The target is a bacterial protein of the VOC family. Its binding site spans helices and neighbouring loops and strands, mixing charged side chains with nonpolar patches.

Target sequence: MAQFRFCYFTPLYDETVAFYRDGMGFPLIESWDRHADDRGSLFQAASGIIEVIVRPQGPSSHLWDDRPPQGACMVIEVADVDDTHRRCVARKLPVTQPLTNQSWGHRSFCVREPNGLTLYLFSELSRPLA

Starting antibody Fv: VH: QVQLKQSDAELVKPGASVKISCKASGYKITFTTAHWVKQKPEQGLDWIGYIQIFFGETKYNEKFKDKVTLTADKSSSTASMHLNSLTSEDSAVYFCKRQFIKLEYWGQGTTLTVSS VL: DILMTQSHKFMSTSVGDRVSITCKASQDIYDLLAWYQQKPGRSPKVLIYSASKRYTGVPDRFTGSGSGTDFTLTISNVQSEDLTDYFCQQDYGDTETFGVGTKLELK

Binder residues carry H: or L: for the heavy or light chain, and target residues have no prefix. Numbering runs sequentially along each chain rather than following an antibody scheme. All structures and binding effects here are computed, and would need confirming by experiment. Each variant is compared with the current lead, initially the starting design.

## Variant 1

Problem: Is H:F100N a help, a hindrance, or neither for binding?

Solution: A large predicted hindrance. In CDR-H3, H:F100 lies against E15, F19, L93 and P114. With asparagine, no reliable binding pose emerges, probably because a small polar amide cannot replace a ring on this mostly nonpolar patch.

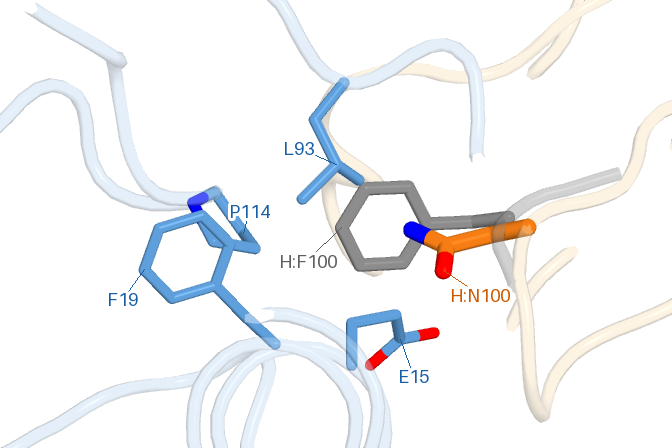
H:F100N is overlaid on the earlier pose, with the old side chain gray, the new one orange, and target E15, F19, L93 and P114 blue. Here and below, any dashes link polar atoms that lie close in one sampled model; a bond that most other predictions lack is treated as absent in the text.

## Variant 2

Problem: Would H:Y27V make a stronger or weaker binder?

Solution: Much weaker, by prediction. This CDR-H1 tyrosine rests on P11 and L12, and the swap leaves the binder's placement uncertain. Valine may be too short to reach them.

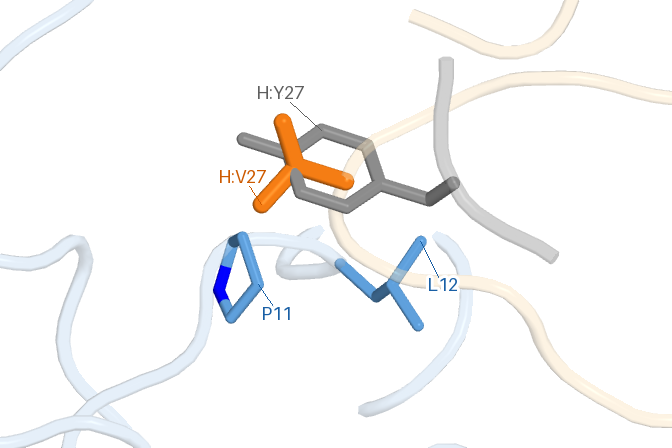
H:Y27V is overlaid on the earlier pose beside target P11 and L12.

## Variant 3

Problem: What's the verdict on H:K102T?

Solution: Favourable: modelled binding improves. The CDR-H3 lysine sits near the similarly positive R21, whereas threonine only grazes R91, so relief of repulsion is a likely cause.

The pose also shifts. H:F55 gains contact with R112, while H:Q99 meets K92 and hydrogen-bonds to the A90 backbone. H:Y27 leaves P11 and L12, and H:F54 leaves P94. This variant becomes the current lead.

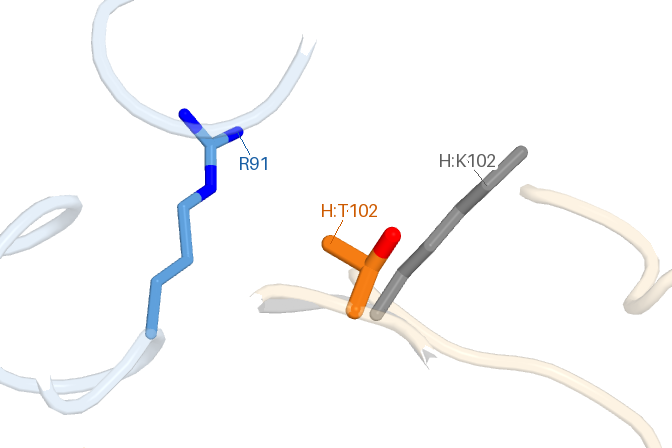
H:K102T appears near target R91, with the old binder overlaid on the new pose.

## Variant 4

Problem: Does H:H35Y + H:Y50W help or hinder?

Solution: It is predicted to hinder severely. In the lead, H:H35 of CDR-H1 brushes K92 and H:Y50 of CDR-H2 lies against it. The variant has no dependable pose. Two larger rings may crowd that lysine, though neither swap can be blamed individually.

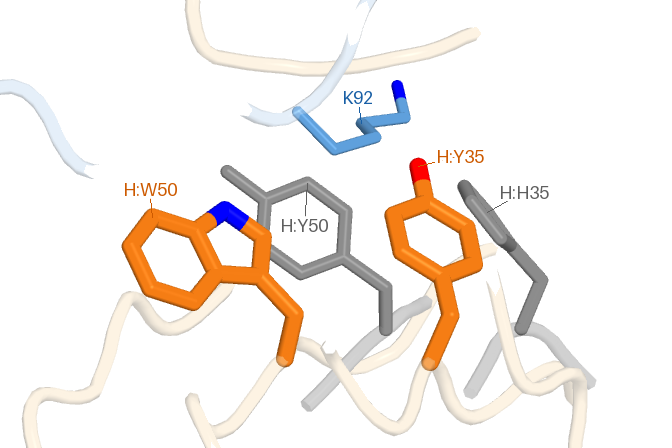
H:H35Y + H:Y50W is shown with target K92.

## Variant 5

Problem: If L:L32Y were made, would you expect stronger or weaker binding?

Solution: Far weaker in the model. The CDR-L1 leucine fits against R86 and A90, but tyrosine yields no convincing complex. Its bulky, rigid ring may not fit against this helix.

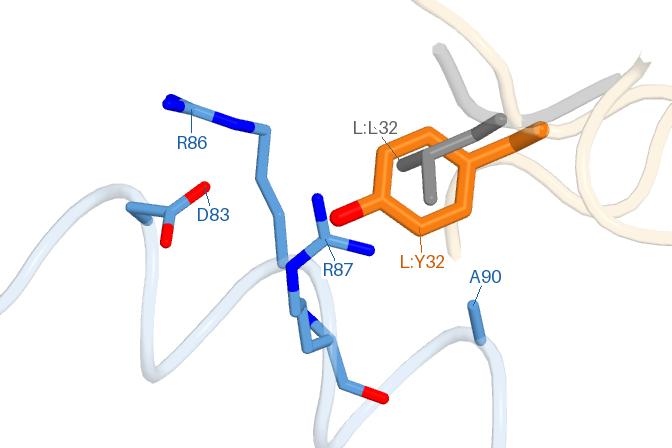
L:L32Y is shown with target D83, R86, R87 and A90.

## Variant 6

Problem: What's the verdict on L:L32F?

Solution: Unfavourable, with weaker predicted binding. Phenylalanine keeps R86 and A90 and adds R87, so the contacts alone do not explain the loss. Both aromatic swaps suggest that leucine's smaller, branched shape fits better.

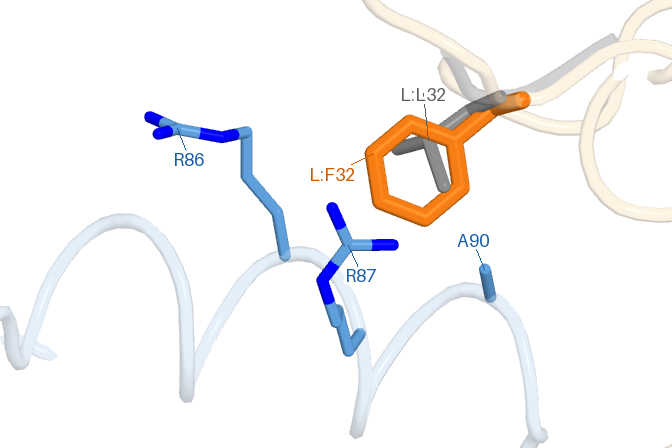
L:L32F is shown with target R86, R87 and A90.

## Variant 7

Problem: Would you call L:D91N a help, a hindrance, or neither?

Solution: A predicted help. This CDR-L3 position goes from resting on A90 to skimming it, which does not account for the gain. Asparagine keeps aspartate's shape without its charge, and may be easier to shield from water. The swap joins the current lead.

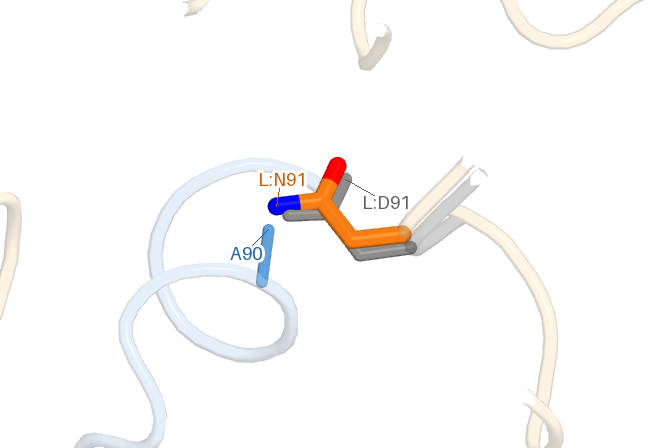
L:D91N is shown with target A90.

## Variant 8

Problem: Does H:I101K give a stronger or weaker binder?

Solution: A much weaker one, as computed. The CDR-H3 isoleucine nestles among A18, D22, G23 and R91, while the lysine variant finds no reliable pose. Although D22 is acidic, burying a positive charge near R91 probably costs more than it returns.

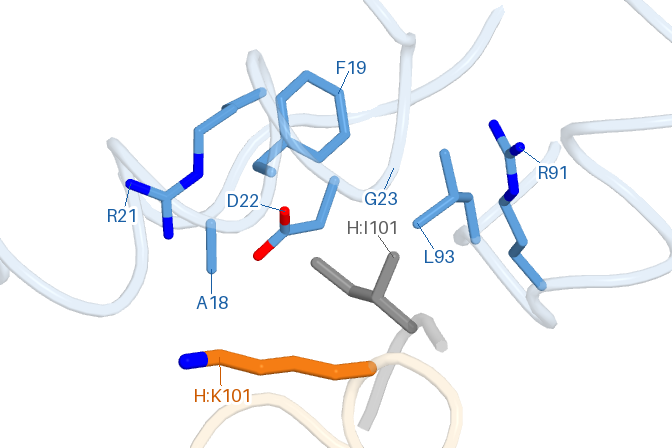
H:I101K is shown with target A18, F19, R21, D22, G23, R91 and L93.

## Variant 9

Problem: How do you judge H:F100M + L:Y30G?

Solution: Very unfavourable for predicted binding. H:F100 now sits against E15 and A18, whereas methionine only brushes A18. In CDR-L1, glycine gives up the tyrosine's contact with R86, and elsewhere the H:T30 backbone loses its hydrogen bond to E15. Losing either ring could be responsible.

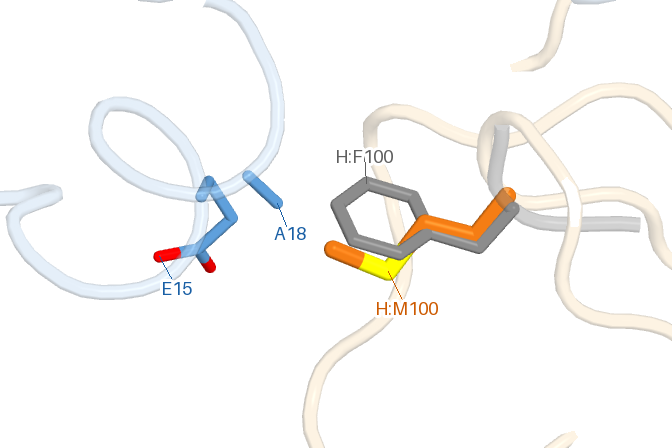
H:F100M is shown with target E15 and A18.

## Variant 10

Problem: Is H:I29Y + H:F54L a help or a hindrance?

Solution: A help, the model predicts. In CDR-H1, isoleucine hardly reaches E15, while tyrosine covers both D14 and E15. In CDR-H2, leucine meets P114 where phenylalanine has no stable partner.

H:K28 also gains a salt bridge to D14, H:F31 reaches F19, and H:H35 settles against K92, although H:Q52 loses its hydrogen bond to the K92 backbone. Together the swaps seem to seat these loops better, and both enter the current lead.

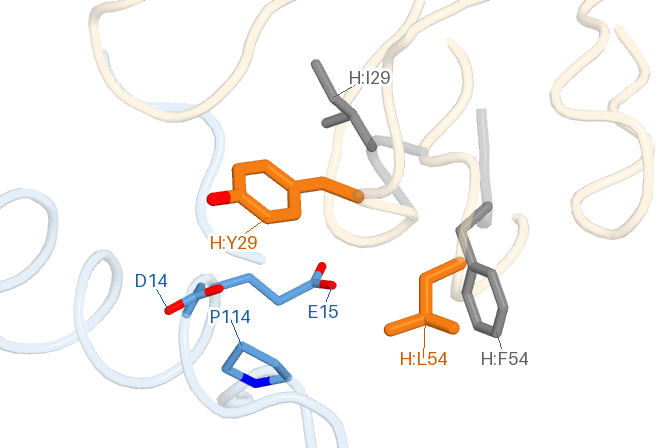
H:I29Y + H:F54L is shown with target D14, E15 and P114.

## Variant 11

Problem: Would H:F100W + L:Y92Q bind more strongly or more weakly?

Solution: More weakly, by prediction. Tryptophan keeps A18 but loses E15, and glutamine in CDR-L3 only grazes R86, which the tyrosine leans on. The salt bridge from H:K28 to D14 also disappears. Poorer packing at either position could explain the result.

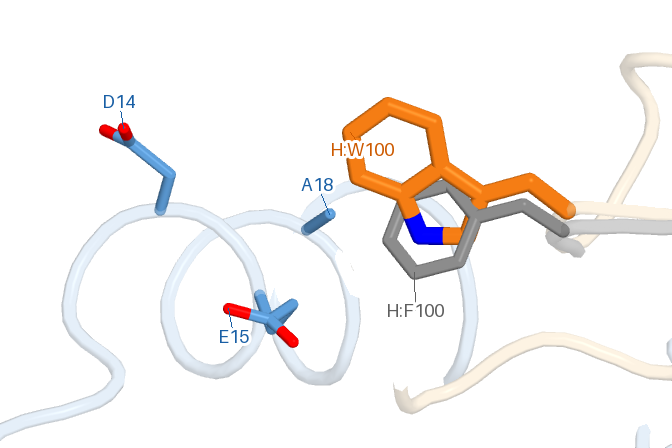
H:F100W is shown with target D14, E15 and A18.

## Variant 12

Problem: What's the verdict on the reversion H:L54F?

Solution: Unfavourable, with weaker computed binding. The position loses P114, while H:K28 loses D14, H:F31 loses L93 and H:H35 loses K92. This isolates a benefit of leucine when H:Y29 is present, perhaps because its smaller size lets CDR-H1 settle.

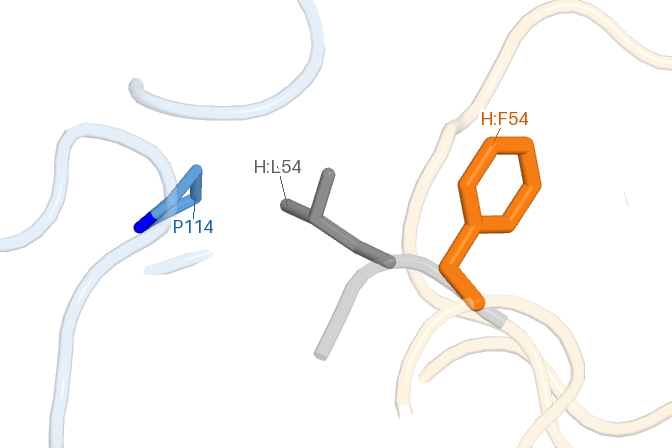
H:L54F is shown with target P114.

## Variant 13

Problem: Does H:T30P + L:E96M help, hinder, or do neither?

Solution: It greatly hinders predicted binding. In the lead, the H:T30 backbone hydrogen-bonds to E15, and L:E96 of CDR-L3 forms a salt bridge with K92. The variant cannot be placed with confidence. Proline lacks a backbone NH and methionine lacks a charge, so either could remove an anchor.

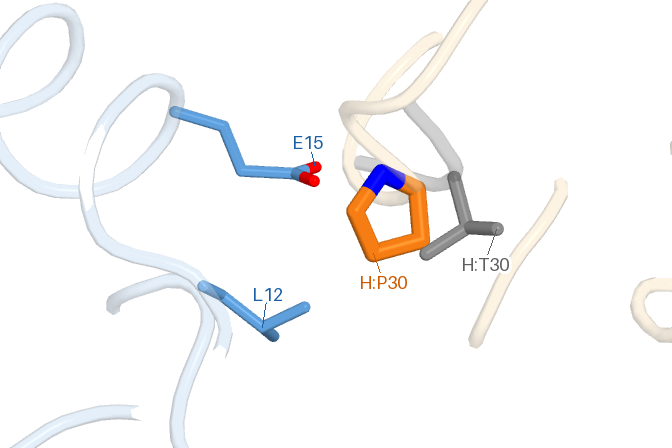
H:T30P is overlaid on the earlier pose beside target L12 and E15.

## Variant 14

Problem: Is the binder stronger or weaker with H:F55R?

Solution: It is expected to be far weaker. This CDR-H2 ring lies against P94 and R112, and no trustworthy pose remains after the swap. Arginine probably sacrifices nonpolar packing while bringing a like charge to R112.

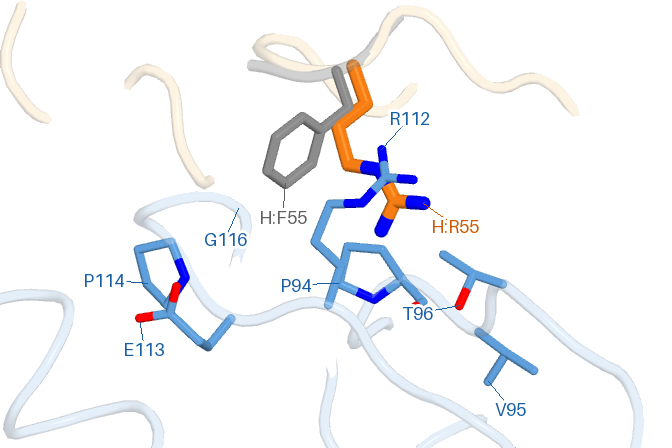
H:F55R is overlaid on the earlier pose among target residues including P94, V95, R112 and P114.

## Variant 15

Problem: What do you make of H:Y29P + L:N91Q?

Solution: Unfavourable: modelled binding weakens. Proline retains E15 but loses D14, and the H:K28 salt bridge goes too. Glutamine scarcely meets A90, against which asparagine rests in the current lead. Loosening around D14 may matter, but the two effects cannot be separated.

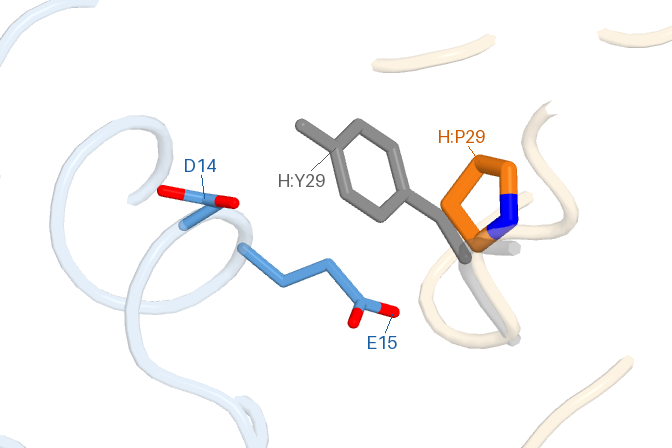
H:Y29P is shown with target D14 and E15.

## Variant 16

Problem: Is H:T33E a help, a hindrance, or neither?

Solution: A large predicted hindrance. Both side chains contact K92 from CDR-H1, but glutamate forms no salt bridge with it. Meanwhile H:Y50 loses K92, H:F31 loses L93, and H:Q99 loses its hydrogen bond to A90. The longer, charged side chain may disrupt an already occupied space.

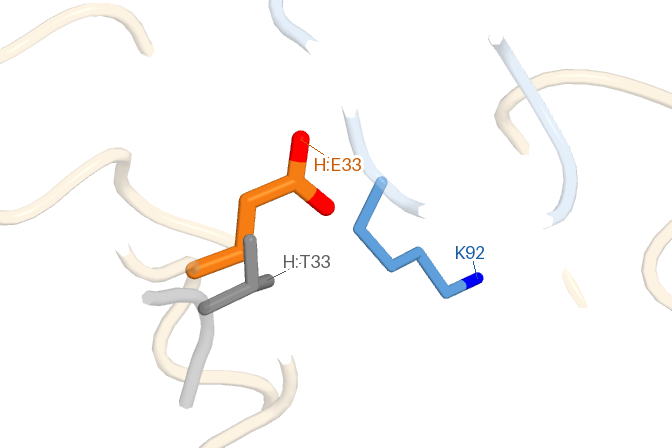
H:T33E is shown with target K92.

## The final design

The best design is variant 10, carrying H:I29Y + H:F54L + H:K102T + L:D91N. It is predicted to bind far better than the start, with a confidently modelled interface.

Final sequence: VH: QVQLKQSDAELVKPGASVKISCKASGYKYTFTTAHWVKQKPEQGLDWIGYIQILFGETKYNEKFKDKVTLTADKSSSTASMHLNSLTSEDSAVYFCKRQFITLEYWGQGTTLTVSS VL: DILMTQSHKFMSTSVGDRVSITCKASQDIYDLLAWYQQKPGRSPKVLIYSASKRYTGVPDRFTGSGSGTDFTLTISNVQSEDLTDYFCQQNYGDTETFGVGTKLELK

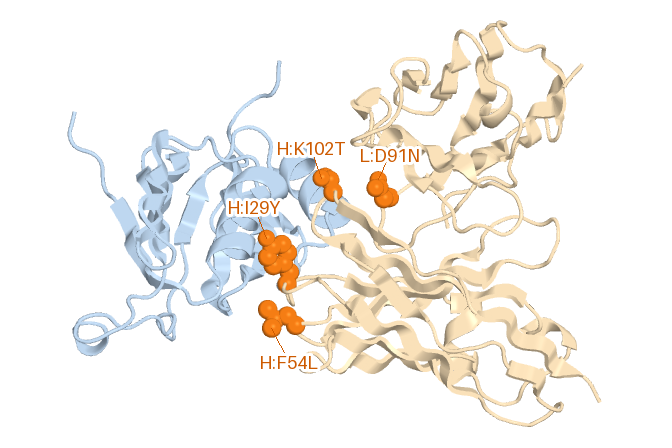
The final complex shows the target in pale blue and the binder in pale orange, with side chains that differ from the start as orange spheres.

The predictions favour nonpolar side chains over the target's nonpolar patches: H:F31 at F19, L93 and P94, H:L54 at P114, H:F55 at P94, and H:F100 and H:I101 around A18. Acidic D14 and E15 suit the positive H:K28, the H:Y29 ring, and backbone hydrogen bonds from H:T30 and H:F31.

K92 is best left enclosed by H:T33, H:H35, H:Y50 and H:Q99, with L:E96 supplying the opposite charge. Along R86 and A90, the preferred set is aromatic L:Y30 and L:Y92, compact L:L32 and neutral L:N91.

The predictions argue against positive charge at H:55, H:101 or H:102, acidic residues at H:33 or L:91, and aromatic rings at L:32 or H:54. Every variant replacing H:F100 fares worse. Prolines in CDR-H1 and larger rings around K92 also look risky, though that evidence comes only from paired swaps.